Nanobody design against a DUF6869 domain-containing protein

Target, the DUF6869 domain-containing protein from Arenicella xantha: MAYAEGVEHDPSNEAIQEFIDVTYDEPEISWKAILEIMSRGPNERVIGALSAGPLEDIIHYHGDAFIERIEEQARNDPSFRHLLGGVWRGGSIEIWNRVIKARNYKSW

Starting nanobody (VHH): DVQLQESGGGLVQAGGSLRLSCAASGSISSFFRTGWWRQAPGKEREFVARINLFGRPVLADSVKGRFTISIDSAENTLALQMNRLKPEDTAVYYCFAWDGTMYWGQGTQVTVSS

Computed backbone of the complex, before any changes:
């Protein structure tokens, strides 16, 4: 029933499309999806979309619930620290300061 | 090269409304963020609002409840609906788009008279 697009097959595009189908009212699902996509070694376009979209939205709307997990993931995963570098200011000042520290004050 | 063009600025009385539009030369859905900044005379540029490719907005506290940001995919435009305007909203409003590179429009003047 679902059509495959005529676009050349790119696993990173498929991951982005799956994520678009997930609602932001479910931040736990979004969090797991971000980590799964990052584990696949995505290209820079996917990384940009994840940082500007679901990760930034989690920080802005659900920062209190996720900040400790964000900090822990950033400590243990250089790719996730890089992903945080694309997030623009969001959440409370307290949350934002912790995000900046978690990414070693690096942005891209 | 990406080009952004604002429209809809003008003079309005306090309490009134304006709708700004930003047209892009390429597909607006290709950007990860689009939005608006403003600059009043003698002040630094100030964030107003942005919307990401997933349709989630972020608005500055000073405009929350009064301004709405949206993308019209059919018209390939970004819009800023500005309600209950105040003299403090007087500024040049700049559209921006970001896909890893920052693009700016030329700006449109909004003047709110008391």
């Amino acid at each position: 029933m679902a059509y495959a697009e005529g676009v050349e097959h790119d696993p990173s595009n498929e991951a982005i499309q799956e994520f678009i189908d997930v609602t932001y009212d479910e931040p736990e699902i979004s969090w797991k999806a971000i980590l799964e996509i990052m584990s696949r070694g995505p290209n820079e376009r996917v990384i940009g979309a994840l940082s500007a979209g679901p990760l930034e939205d989690i920080i802005h709307y659900h920062g209190d619930a996720f900040i400790e997990r964000i900090e822990e993931q950033a400590r243990n995963d250089p790719s996730f620290r890089h992903l945080l570098g694309g997030v623009w200011r969001g959440g409370s000042i307290e949350i934002w300061n912790r995000v900046i520290k978690a990414r070693n004050y690096k942005s891209w | 090269d990406v080009q952004l063009q604002e429209s809809g600025g003008g003079l309005v009385q306090a309490g009134g409304s304006l709708r700004l539009s930003c047209a892009a030369s390429g597909s607006i859905s290709s950007f990860f963020r689009t939005g608006w900044w403003r600059q009043a005379p003698g002040k630094e540029r100030e964030f107003v609002a942005r919307i990401n490719l997933f349709g989630r907005p972020v608005l500055a506290d000073s405009v929350k409840g009064r301004f709405t940001i949206s993308i019209d995919s059919a018209e390939n435009t970004l819009a800023l609906q500005m309600n209950r305007l105040k003299p403090e909203d007087t500024a040049v409003y700049y559209c921006f788009a970001w896909d890893g590179t920052m693009y700016w429009g030329q700006g449109t003047q909004v003047t709110v008279s008391s």

The site is mostly helical. At the start, binder F32 and R33 in CDR1 sit by target A52, CDR2 faces target Y24, E56, D57, H60 and Y61, and CDR3 covers the target's loop residues W88 and W108. Numbering is sequential along each chain and follows no antibody scheme.

Each candidate is made from and compared with the parent, the best design so far. All structures and outcomes here are computed predictions, untested by experiment.

1. R33→L in CDR1 is predicted to be strongly deleterious. The parent's arginine lies against target A52 and W88, forms a salt bridge with target E56 and hydrogen-bonds to the backbone of target G86. Leucine can supply neither polar interaction, which probably explains why the candidate has no reliable binding pose.

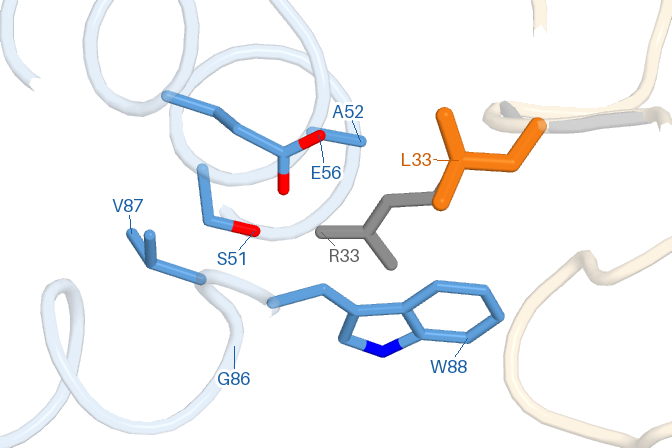
R33→L laid onto the parent's pose near target E56, G86 and W88, with the old side chain gray, the new one orange and target residues blue. Each close-up shows one of several predicted models, with close polar atoms joined by dashes; only those that persist from model to model count as bonds in the text.

2. With N52→G in CDR2, predicted affinity is lower. The asparagine hydrogen-bonds to target D57 and the backbone of target A52, whereas glycine holds no consistent contact. The nanobody shifts, and binder F32, F54 and R56 lose their packing against target A52, I20 and D57, respectively. The asparagine may therefore help align its neighbors.

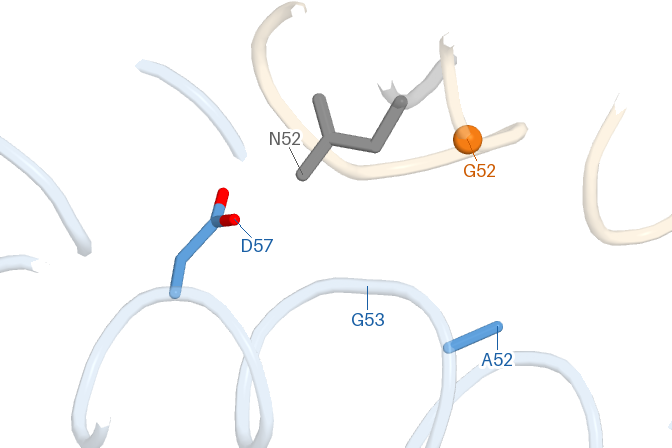
N52→G beside target A52, G53 and D57.

3. N52→T is predicted to weaken binding greatly. The complex can no longer be modelled with confidence. Threonine is polar too, but its shorter, branched side chain may miss asparagine's hydrogen bonds to target A52 and D57 while crowding a space that glycine merely leaves empty.

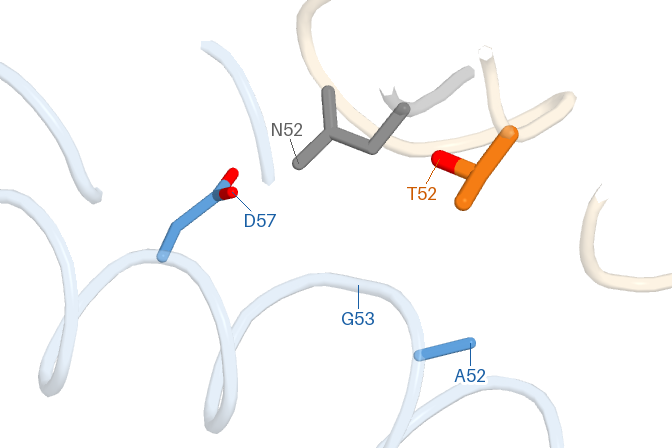
N52→T beside target A52, G53 and D57.

4. S30→D + R33→N, both in CDR1, is far inferior by the score. No dependable pose emerges. Binder S30 only grazes target R45 in the parent, while an asparagine at 33 lacks the charge and reach for arginine's salt bridge with target E56. That loss is a plausible cause, but the two changes are not separated.

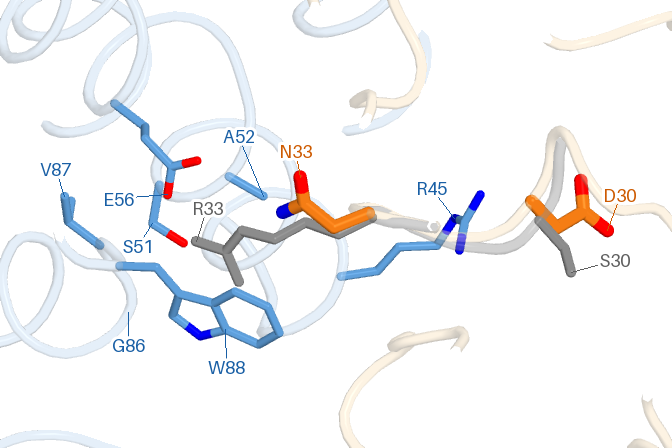
S30→D + R33→N laid onto the parent's pose, with target R45, E56, G86 and W88.

5. For R33→F, predicted binding is sharply reduced. A phenyl ring could in principle lie against target W88, yet the nanobody finds no convincing placement. As with leucine, hydrophobic bulk seems a poor substitute for the polar links to target E56 and G86.

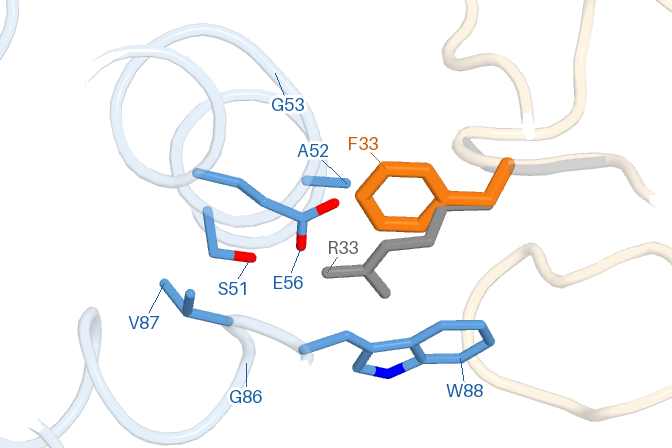
R33→F laid onto the parent's pose among target A52, E56, G86 and W88.

6. P57→F in CDR2 is predicted to be beneficial. The proline's backbone hydrogen bond to target Y61 disappears, and phenylalanine makes no lasting target contact. Elsewhere, binder S29 gains a backbone hydrogen bond to target R45 and binder F54 meets target A49, while binder F32 and R56 stop packing against target A52 and D57, respectively. The benefit may be indirect, with the loop settling differently once proline's constraint is lifted. This candidate becomes the parent.

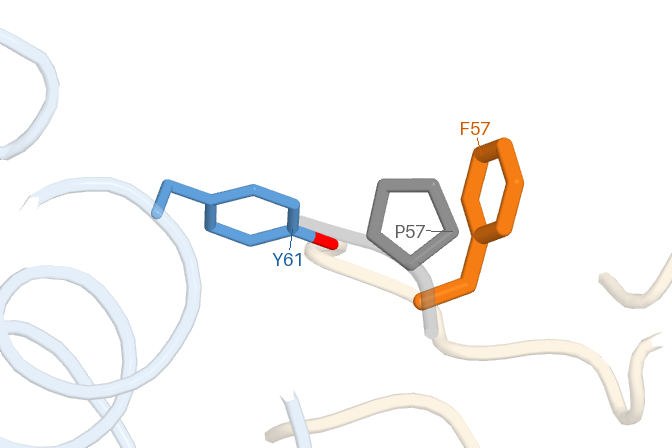
P57→F with target Y61.

7. F32→Q in CDR1 gives much lower predicted affinity. The ring spans target R45, G48 and A49, but glutamine keeps only A49. The pose moves, binder S29 and S30 lose backbone hydrogen bonds to target R45, and binder F54 trades target A49 for target Y3. The small glycine and alanine on this target helix probably offer a flat surface better suited to a ring than to a flexible amide.

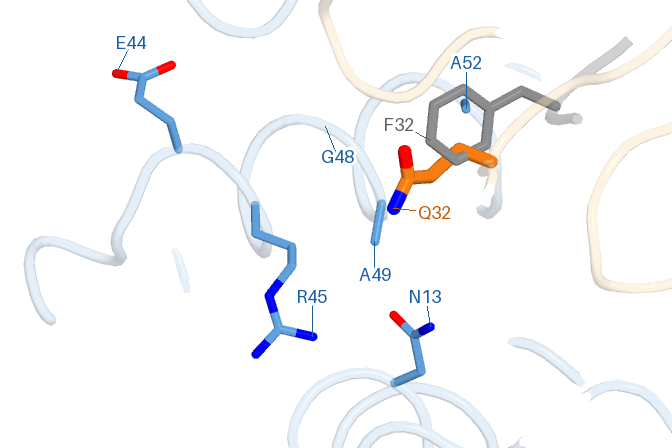
F32→Q near target R45, G48, A49 and A52.

8. V58→L in CDR2 is predicted to strengthen binding substantially. Valine has no stable target contact in the current parent, whereas leucine, one carbon longer, rests against target H60 and Y61. The extra reach toward these rings likely helps. Binder F47 also gains contact with target W88, and binder R50 leaves that tryptophan and gains a salt bridge with target D57. Binder R56 loses its own bridge to that aspartate, and binder S29 its bond to target R45. The change is carried forward.

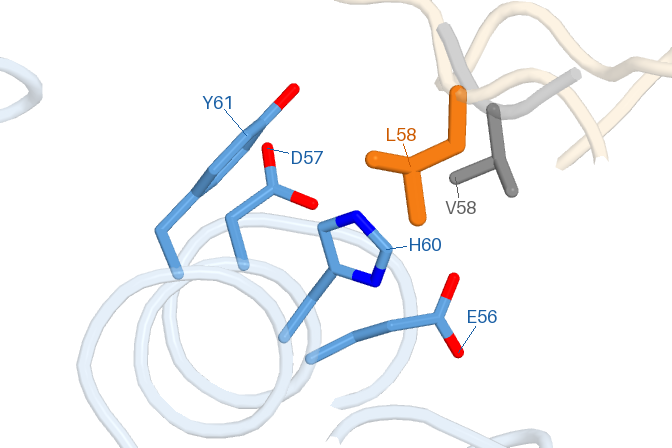
V58→L alongside target E56, D57, H60 and Y61.

9. N52→M is predicted to be highly deleterious. In this parent, the asparagine hydrogen-bonds to target Y24 and the backbone of target A52. With methionine, which is longer and nonpolar, the pose is uncertain. Taken with glycine and threonine, this suggests a tight polar niche fitted to a small amide.

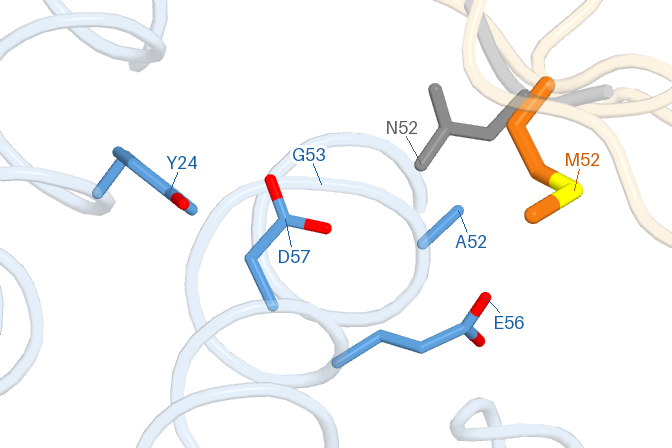
N52→M among target Y24, A52, G53 and D57.

10. With S29→N + D99→T, in CDR1 and CDR3, predicted binding is improved. Binder S29 only brushes target R45, and binder D99 and both new residues lack persistent target contacts. Binder F57 gains a backbone hydrogen bond to target Y61, but the local contacts do not explain the result, and neither change can be credited alone. Both enter the parent.

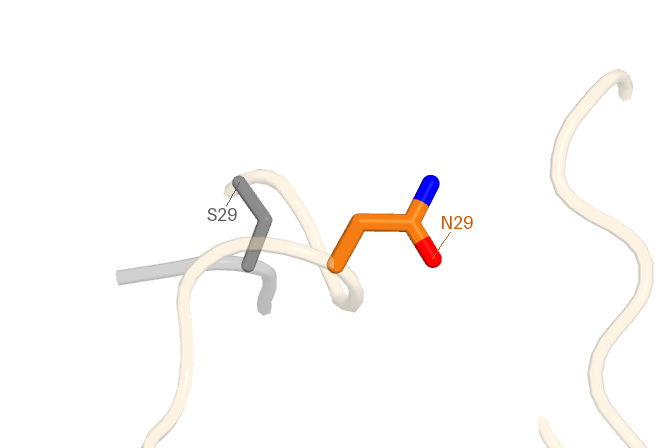
S29→N, with no target residue close enough to be drawn.

11. F54→W in CDR2 is markedly inferior by the score. Phenylalanine nestles among target Q17, I20, D21, Y24, A49 and G53. Tryptophan keeps most of these, drops target Q17, adds target P54 and hydrogen-bonds to target D21. Binder W98 gains contact with target A52, but binder L53 loses target A49 and binder R56 loses its salt bridge with target D21. The larger ring may cost its neighbors more than its new hydrogen bond returns.

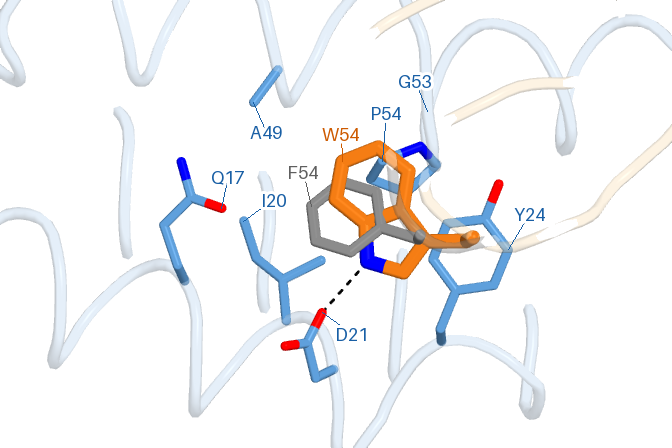
F54→W among target Q17, I20, D21, Y24 and A49.

12. S30→R leaves predicted affinity far lower. Serine's glancing contact with target R45 gives way to an arginine with no settled partner, and binder F57 loses its backbone hydrogen bond to target Y61. Repulsion from target R45 is conceivable, but the contacts do not account for so large an effect.

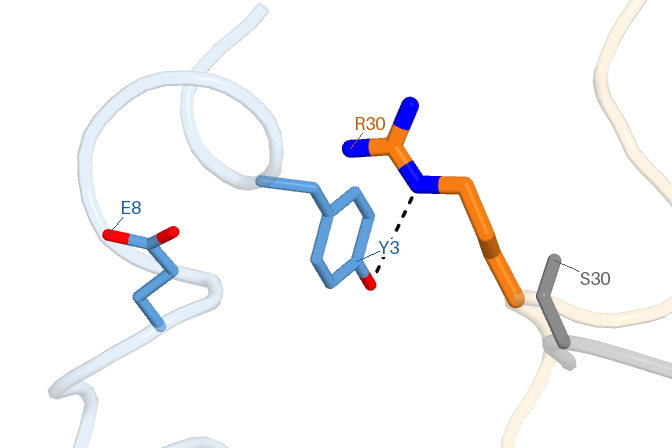
S30→R with target Y3 and E8.

13. F57→P, a return to the starting residue, is predicted to weaken binding. Both residues make the backbone hydrogen bond to target Y61, so that bond does not explain the difference. The nanobody repositions: binder N52 switches from target Y24 to D57, binder R50 loses its bond to the backbone of target A52, and binder F54 leaves target Q17. Binder F32 and L53 pick up target I16 and F19, respectively. Position 57 again appears to act through loop geometry.

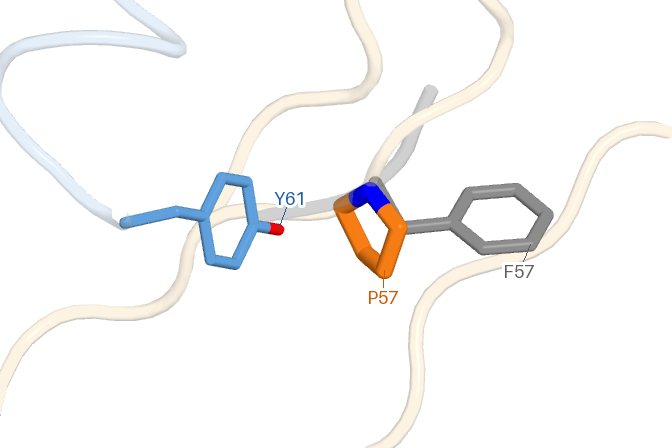
F57→P with target Y61.

14. Under F54→L, predicted binding is reduced. Leucine retains target I20 and G53 and adds target F19 and P54, but gives up target Q17, D21, Y24 and A49. As the pose adjusts, binder R50 loses its links to target A52 and D57, and binder N52 exchanges target Y24 for D57. Since tryptophan also fares worse, this patch seems to select for phenylalanine's size and shape.

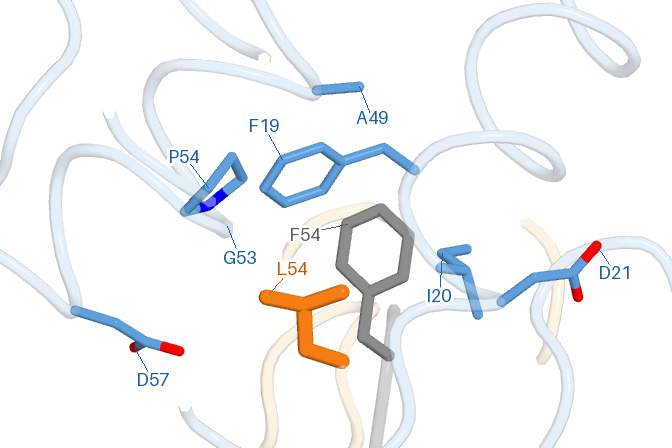
F54→L near target F19, I20, G53 and P54.

15. R33→A + F54→R is predicted to be severely deleterious. No trustworthy pose is found. Alanine cannot reach target E56 or G86 from position 33, and arginine at 54 puts a charge where a ring lay against target I20 and Y24. Either change could contribute.

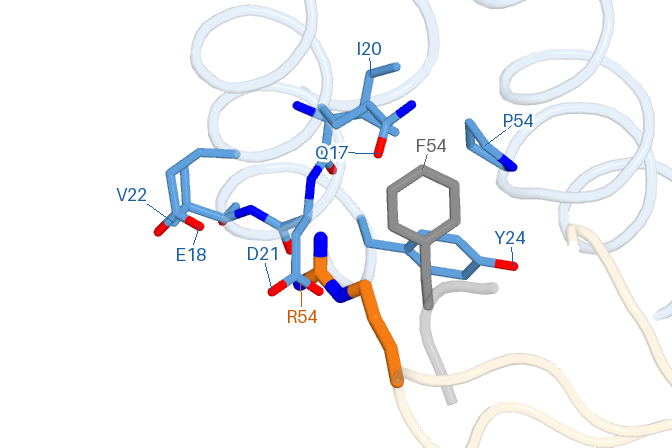
F54→R laid onto the parent's pose, with target Q17, I20, D21 and Y24.

16. S30→R + R33→G yields much lower predicted affinity. The binding mode is again unresolved. Glycine removes the side chain that ties together target E56, G86 and W88, and an arginine three positions earlier apparently cannot stand in for it. S30→R is already unfavorable alone, so the loss cannot be assigned solely to glycine.

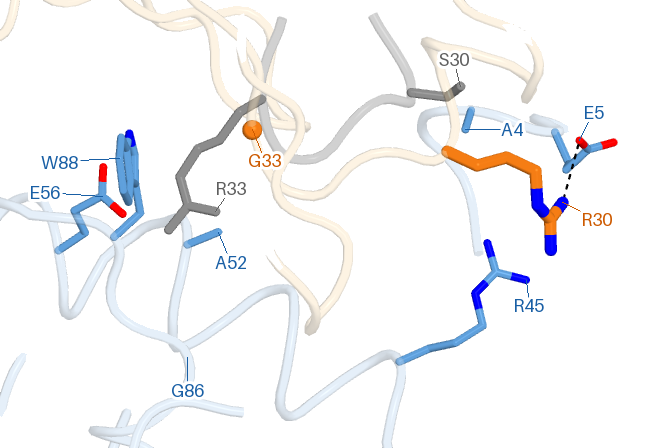
S30→R + R33→G with target R45, A52, E56, G86 and W88.

The best design overall is candidate 10, which carries S29→N + P57→F + V58→L + D99→T. Its predicted binding is greatly improved over the start, and its interface is modelled with confidence.

Final nanobody: DVQLQESGGGLVQAGGSLRLSCAASGSINSFFRTGWWRQAPGKEREFVARINLFGRFLLADSVKGRFTISIDSAENTLALQMNRLKPEDTAVYYCFAWTGTMYWGQGTQVTVSS

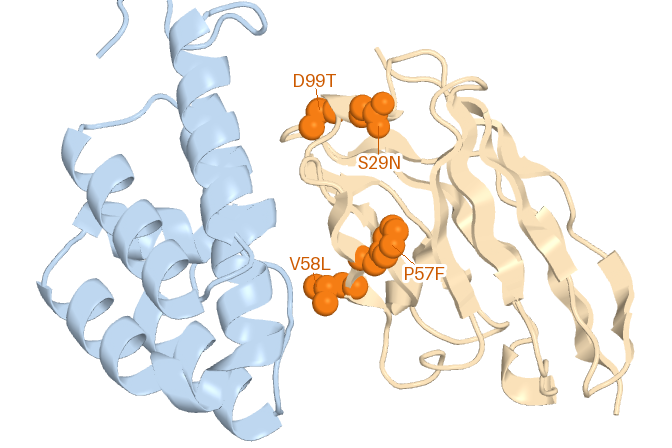
The whole final complex, with the target pale blue, the binder pale orange and side chains that differ from the start as orange spheres.

The predictions favor a binder with a polar center flanked by hydrophobic contacts. At the center, they call for arginine at binder 33, joining target E56, G86 and W88, and asparagine at binder 52, bonding to target Y24 and A52. Binder R50 pairs with target E56 and D57, and binder R56 with target D21 and D25, although neither arginine is varied here.

Around this center, they favor phenylalanine at binder 32 over target G48 and A49, phenylalanine at binder 54 by target I20 and Y24, and leucine at binder 58 against target H60 and Y61. Binder W37, F96, W98 and M102, also unvaried, surround target W88. Phenylalanine is preferred to proline at binder 57, probably for loop shape, while binder N29 and T99 are supported only as a pair.

The predictions argue against replacing binder R33 or N52, and against glutamine at binder 32, tryptophan or leucine at 54, and arginine at 30.